Biochemist: Which surface of the target does the binder cover? The target is a DUF2249 domain-containing protein, and the binder is an 83-residue minibinder.

Target: MSSIEIHRNREDAGAAGGTGCACGGHDEGTPEVDVQTIPHAVRHAAIFGMLDGIRPGFALILSATHDPVPLLQQLDERSHGIFDVEYLDRGPERWRLHIRRRPVG

Starting design: QSEREELEELWRAAKEKIEELERLYEKYGPDIFYGLEEYLERFKNAKSFEDFSSEKEMLTDLATFMGNFQILRFYKKKAEKKQ

A model of the two together, with the target as the first chain:
Amino acid sequence: MSSIEIHRNREDAGAAGGTGCACGGHDEGTPEVDVQTIPHAVRHAAIFGMLDGIRPGFALILSATHDPVPLLQQLDERSHGIFDVEYLDRGPERWRLHIRRRPVG
Amino acid sequence: QSEREELEELWRAAKEKIEELERLYEKYGPDIFYGLEEYLERFKNAKSFEDFSSEKEMLTDLATFMGNFQILRFYKKKAEKKQ
């Protein structure tokens, strides 16, 4: 066994084509908000305001420089069962979370 | 105090973009959001940051508004690519 190649993420674009790139198109239809652009004093409240404001079936991607565990805990307490959360990236430079408001039904 | 400075900068930047934000909301907003009009009207009617920031909820609403502006710009760019 060997942990041989830590391939650069960007290498798949050019040469081989089709190397999992078919899966990478999922995020093209979802807006991404960099949480660092939100003033720290109101950051969590503003994120909840945005999430509460989108209609069912819509989603946001939150991009942060830290794993936003406190935010996600508060979201779950506040709105249990209303949003689906999935990590798209787990750092170390960026944590990106796909948060979708579940359709009514 | 530095939190106030950040909010003042955010307010000032938002005022520069108010007409664009109105157009984006009217075209894309109702299909994506609930009730963003109230935030827009309060923001337009504020004469200064001090007037706008007199209530804590308004500061939170401003930050929410700016986040929603980024979302609306995303949908504009997406629509422009699908000529």
């Amino acid at each position: 066994m060997s942990s041989i190649e830590i391939h650069r993420n960007r290498e798949d674009a050019g040469a081989a084509g089709g190397t999992g790139c078919a899966c990478g198109g999922h995020d093209e239809g979802t807006p991404e908000v960099d949480v660092q652009t939100i003033p720290h004093a109101v950051r969590h409240a503003a994120i909840f305001g945005m999430l509460d404001g989108i209609r069912p079936g819509f989603a946001l991607i939150l991009s942060a420089t830290h794993d936003p565990v406190p935010l996600l805990q508060q979201l779950d307490e506040r709105s249990h069962g209303i949003f689906d959360v999935e990590y798209l990236d787990r750092g170390p430079e960026r944590w990106r979370l796909h948060i979708r408001r579940r359709p009514v039904g | 105090q530095s939190e106030r400075e950040e909010l003042e900068e955010l307010w000032r930047a938002a005022k520069e973009k108010i007409e664009e934000l109105e157009r984006l909301y009217e075209k894309y907003g109702p299909d994506i959001f609930y009730g963003l009009e109230e935030y827009l009207e309060r923001f337009k009617n504020a004469k200064s940051f001090e007037d706008f920031s007199s209530e804590k909820e308004m500061l939170t609403d401003l930050a929410t508004f700016m986040g929603n502006f980024q979302i609306l710009r995303f949908y504009k760019k997406k629509a422009e690519k699908k000529q």

Structural biologist: It covers the target's helical stretch around A45 to G53, the flanking loops, and a neighbouring patch around P31, V33 and F58. The binder meets this surface with helix 1, the loop after it, and helix 4. All structures and binding outcomes here are computed predictions, with nothing measured experimentally. Each trial is compared with the working design, meaning the best so far.

Biochemist: The first trial is E3K in helix 1, where the glutamate rests against target A41. Does it raise, lower or preserve binding?

Structural biologist: It lowers predicted binding. The lysine finds no steady partner, and binder Y34 loses its contact with target I54. The charge reversal may unsettle how this end of the helix sits. E3 stays.

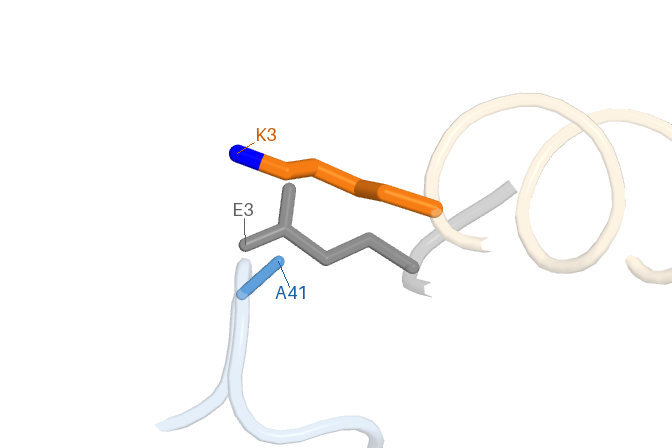
E3K beside target A41, with the old side chain in gray, the new one in orange and the target's residues in blue. Throughout, dashed lines are the polar contacts of just the one model drawn; the discussion ignores those that don't recur across predictions.

Biochemist: Binder E6, one turn along, only grazes target P39 and H40. How would you describe the impact of E6R?

Structural biologist: Negligible, most likely. The arginine brushes target Q36 and T37 instead, while binder L10 comes off target P39. Either long, charged side chain seems tolerable at this edge, and the working design is unchanged.

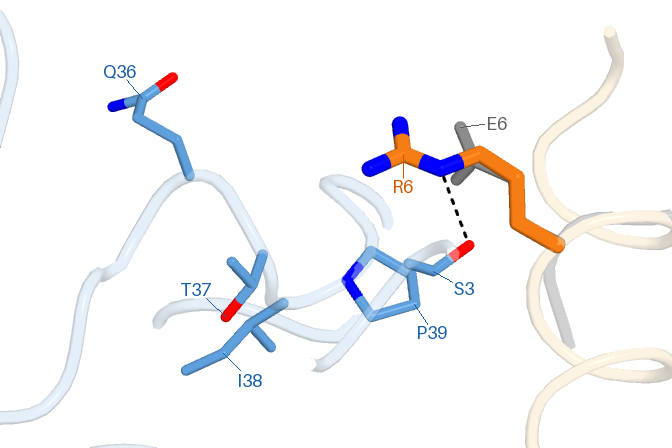
E6R near target Q36, T37 and P39, with the old binder laid onto the new pose.

Biochemist: In helix 4, binder I71 sits against target P31, V33 and L60. Would I71E help or hurt the interaction?

Structural biologist: Hurt, and badly, in the prediction. The binder can no longer be placed reliably, so there are no new contacts to read. Burying a carboxylate among nonpolar side chains probably costs it water without supplying a partner. I71 stays.

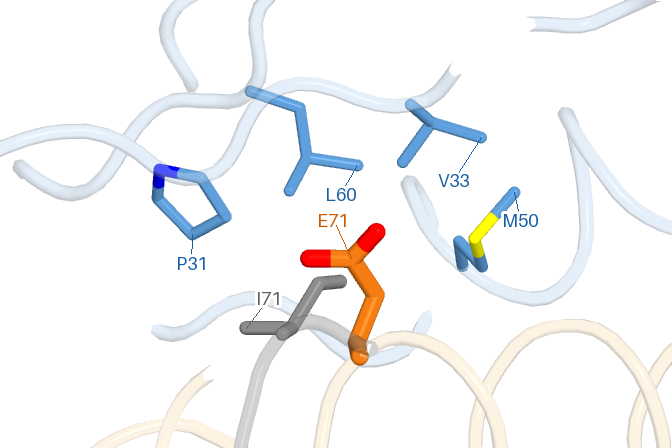
I71E with target P31, V33, M50 and L60.

Biochemist: Binder A13, in helix 1, has no steady contact with the target. Is A13E a favourable change?

Structural biologist: Yes, it is predicted to be favourable. The glutamate makes no steady contact either, although binder Y34 now lies against target G53. The contacts don't really explain the gain, which may be indirect. A13E enters the working design.

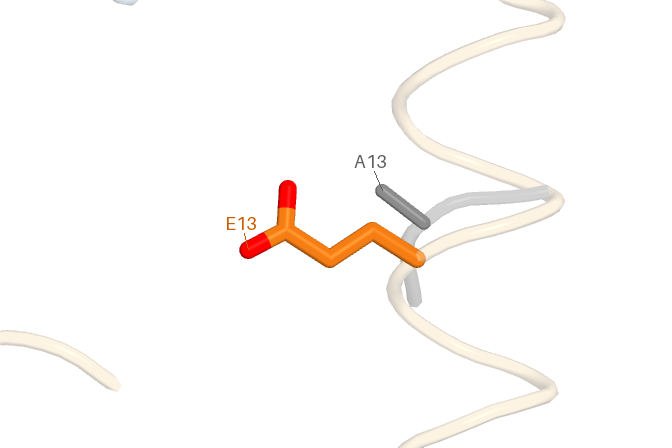
A13E, with no target residue close enough to be drawn.

Biochemist: In that design, binder E6 leans on target P39. Which direction does affinity move with E6F?

Structural biologist: Downward, as modelled. The phenylalanine also touches target P39, but binder L7 and L10 both lose it. Binder Y34 trades packing against target G53 for R101, and binder L59 reaches target V42. The rigid ring may shift helix 1 at its neighbours' expense, so E6 remains.

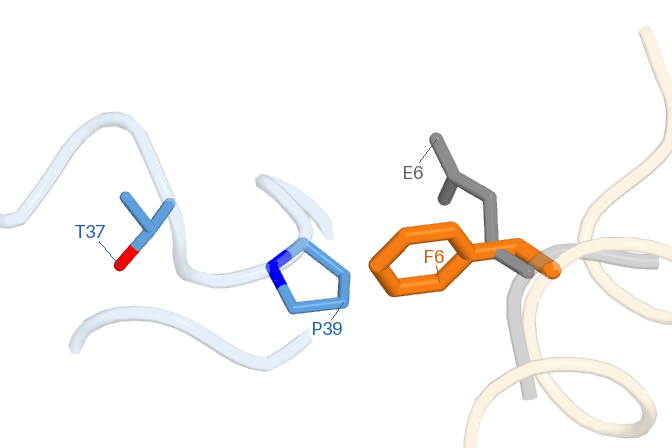
E6F near target T37 and P39, with the old binder laid onto the new pose.

Biochemist: Binder F74, in helix 4, lies across target G29, T30 and P31. Would F74L disrupt binding?

Structural biologist: Yes, predicted binding is severely disrupted, and no dependable arrangement of the complex emerges. Leucine is still hydrophobic, but it probably cannot match a flat aromatic face against backbone and a proline ring. F74 is kept.

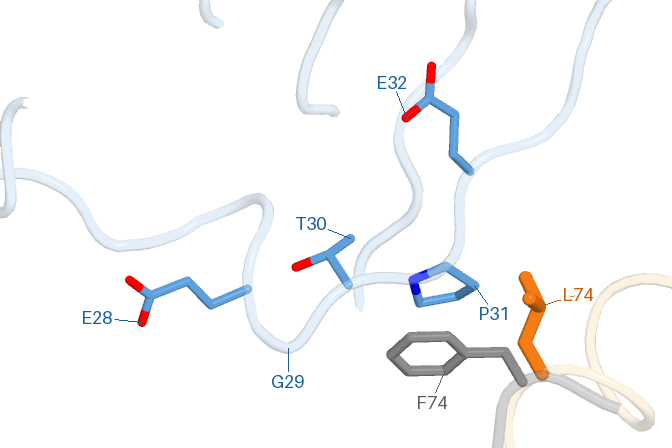
F74L beside target G29, T30 and P31, with the variant laid onto the earlier design's pose.

Biochemist: Binder T64, also in helix 4, touches target G49 and M50. Does T64V raise, lower or preserve binding?

Structural biologist: It lowers computed binding, even though valine keeps both contacts and adds target A46. Packing alone doesn't account for that. The two side chains are similar in shape, so threonine's hydroxyl may be useful here. The replacement is dropped.

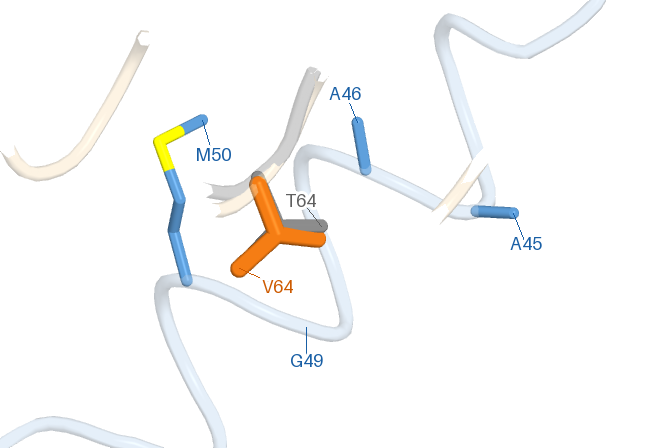
T64V with target A45, A46, G49 and M50.

Biochemist: Back in helix 1, binder L10 rests on target P39. What impact do you expect from L10E?

Structural biologist: Negative, most likely. The glutamate has no steady contact, and binder E6 and L7 also let go of target P39. Binder Y34 and L59 change partners as they do with E6F. Leucine probably helps hold a small nonpolar cluster around the proline, and it stays.

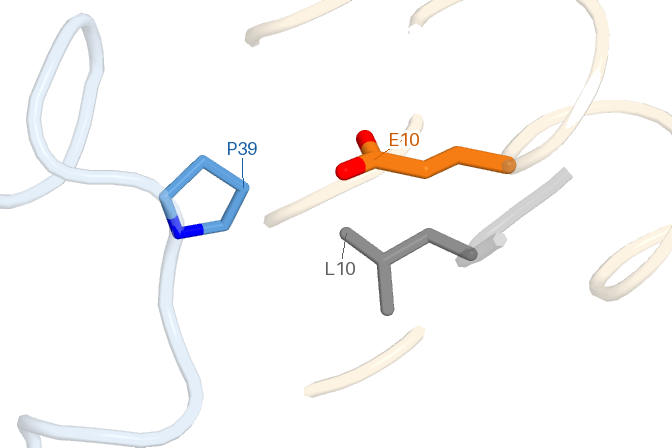
L10E beside target P39.

Biochemist: Binder K56, in helix 4, makes only glancing contact with target A41. Would K56R help or hurt?

Structural biologist: Neither, really, by the prediction. Arginine keeps the positive charge and settles on no target residue, suggesting that this position contributes little with either side chain. The working design retains K56.

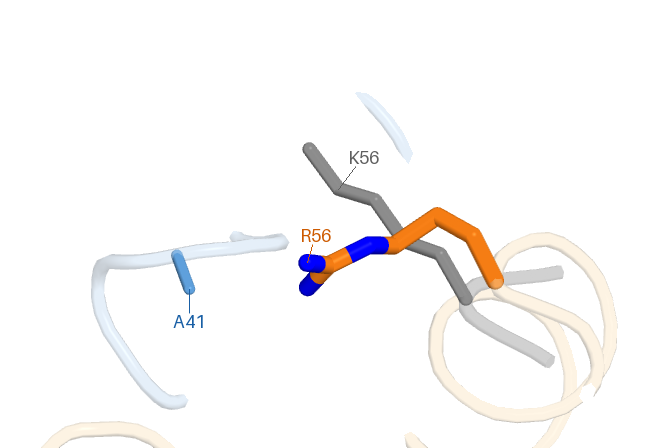
K56R near target A41.

Biochemist: Binder I71 now contacts target P31 and L60. Could you say whether I71W is favourable?

Structural biologist: No, it is predicted to be strongly unfavourable. The binder's placement becomes uncertain, as with glutamate. Tryptophan is probably too bulky, so together the two replacements suggest a site that selects for both nonpolar character and size. Isoleucine remains.

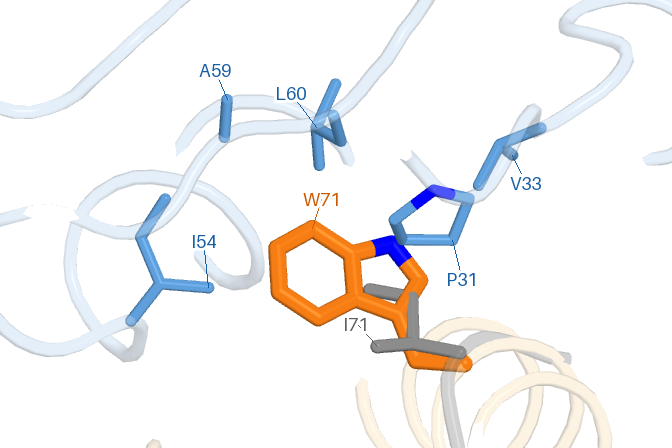
I71W with target P31, V33, I54 and L60, the variant laid onto the earlier design's pose.

Biochemist: In the binder's loop, F33 nestles against target I54, and its backbone hydrogen-bonds to target R55. Which way does affinity move with F33H?

Structural biologist: Sharply downward, in the model. Histidine touches target G53 instead, with neither original contact. The losses spread: binder Y34, T64 and Y75 part from target P56, M50 and F58, respectively. A smaller, more polar ring probably anchors the loop poorly against the target's isoleucine. F33 stays.

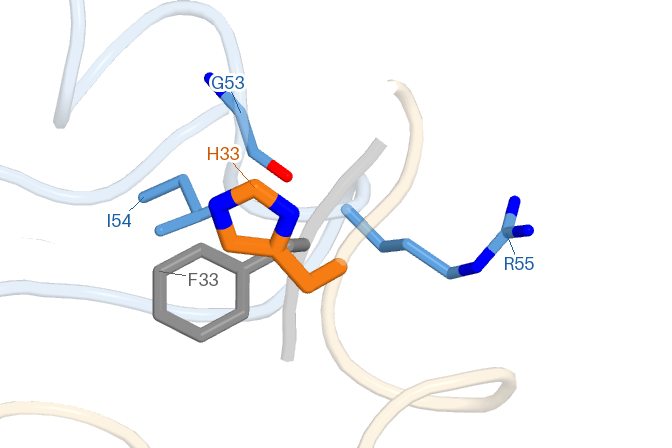
F33H near target G53, I54 and R55, with the old binder laid onto the new pose.

Biochemist: Binder F74 still covers target G29, T30 and P31. Would F74W disrupt binding?

Structural biologist: Yes, modelled binding weakens, though less than with leucine. Tryptophan covers the same three residues, but binder Y75 loses target F58, and binder F33 loses its backbone hydrogen bond to target R55. An aromatic face seems to suit the site, while the larger ring may nudge this design out of position. It is not adopted.

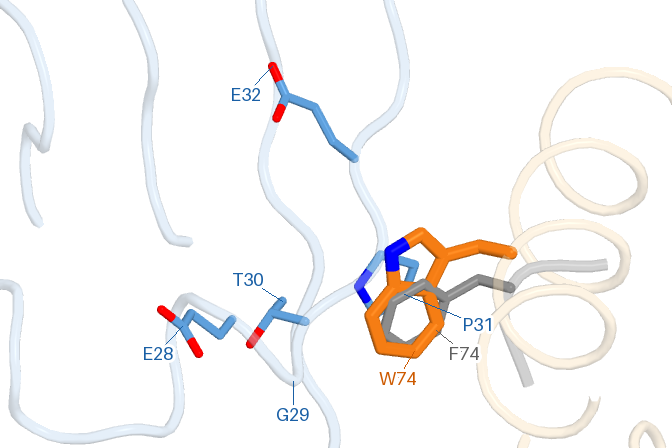
F74W with target residues E28 through E32.

Biochemist: Binder G67, within helix 4, scarcely reaches target V33 and M50. Does G67L raise, lower or preserve binding?

Structural biologist: It raises predicted binding. Leucine fits among target V33, V35, I38, A46, I47 and M50. Binder T60 gains target V42, binder A63 gains target I38, and binder T64 hydrogen-bonds to the backbone of target A46, although binder F33 gives up its bond to target R55. Leucine probably fills a hydrophobic hollow that glycine leaves empty, and may steady the helix too. G67L joins A13E in the working design.

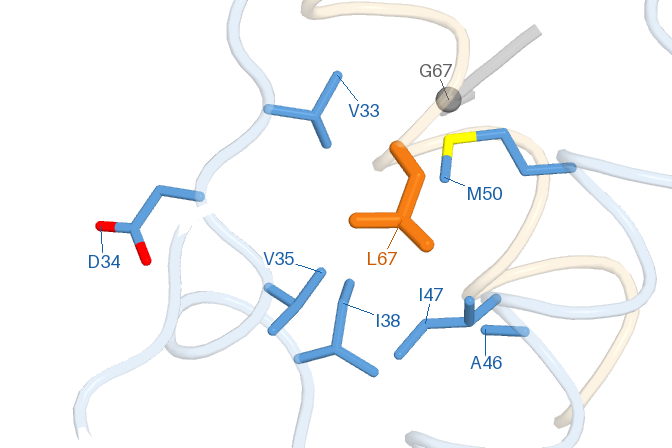
G67L with target V33, V35, I38, A46, I47 and M50.

Biochemist: With that leucine present, binder F74 again lies on target G29, T30 and P31. How would you describe the impact of F74W now?

Structural biologist: Most likely negligible. Tryptophan adds target E28 to those contacts, while binder L10 loses target P39 and binder Y75 loses target P31. The earlier penalty is gone, perhaps because a better anchored helix tolerates the larger ring. With no gain, F74 stays.

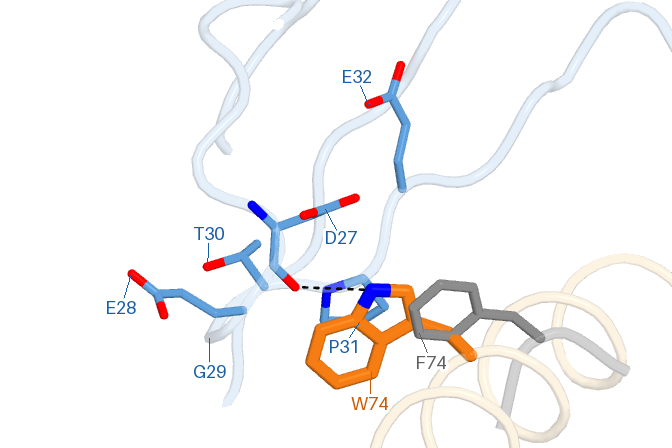
F74W with target residues D27 through E32.

Biochemist: Binder T60, in helix 4, meets target V42 and A45. Would T60Y help or hurt the interaction?

Structural biologist: Neither, as computed. Tyrosine touches the same pair, and the backbone of binder F33 regains its hydrogen bond to target R55. There seems to be room for the ring but little extra for it to grip. T60 is retained.

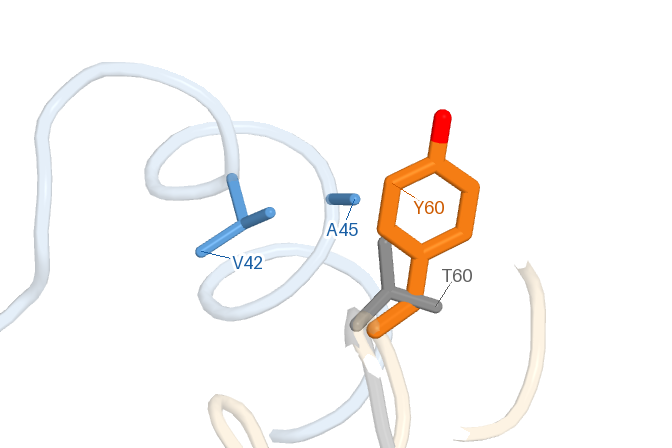
T60Y beside target V42 and A45.

Biochemist: One turn along, binder A63 sits against target I38 and V42. Is A63I a favourable change?

Structural biologist: No, the prediction is very unfavourable. Isoleucine contacts target P39 instead. Binder E6 and L7 lose that proline, and binder E3 loses target A41. New contacts from binder F33, Y34 and L59 to target R55, R101 and V42, respectively, don't compensate. The branched side chain probably wedges into a tight space and displaces helix 1. A63 stays.

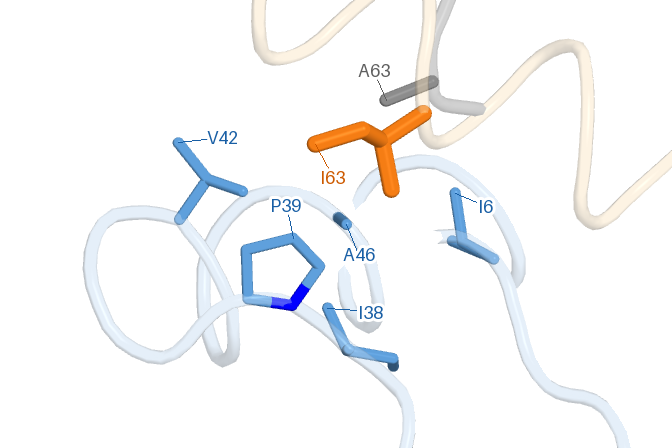
A63I near target I38, P39 and V42, with the old binder laid onto the new pose.

Biochemist: Which design is best overall?

Structural biologist: The one carrying A13E+G67L. It is predicted to bind far better than the start, and its interface is modelled with confidence.

Final design: QSEREELEELWREAKEKIEELERLYEKYGPDIFYGLEEYLERFKNAKSFEDFSSEKEMLTDLATFMLNFQILRFYKKKAEKKQ

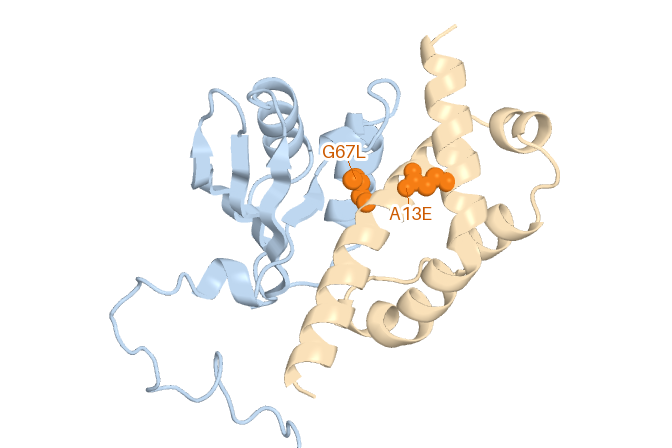
The whole final complex, with the target in pale blue, the binder in pale orange and the side chains of A13E+G67L as orange spheres.

Biochemist: So what does this target want from a binder?

Structural biologist: The predictions favour a helix 4 face with carefully sized side chains. That means leucine at binder position 67 for the hollow between target V33 and M50, isoleucine at 71, and an aromatic ring at 74 over target G29 to P31, where phenylalanine is sufficient. Binder position 63 does better as a small alanine, and 64 as threonine, which can hydrogen-bond to the target's backbone. Binder Q70 adds hydrogen bonds to target D34 and T37, though no trial tests it.

On one flank, the predictions favour binder F33 against target I54, with binder I32 and Y34 pairing backbone to backbone with target R55 and G53. On the other, they favour binder L7 and L10 around target P39, and binder E3 by target A41. Glutamate at binder position 13 helps for unclear reasons, while 56 and 60 tolerate the replacements tried.

The things to avoid in the binder are negative charge at 10 or 71, lysine at 3, phenylalanine at 6, extra bulk at 63 or 71, a polar ring at 33, and loss of the ring at 74.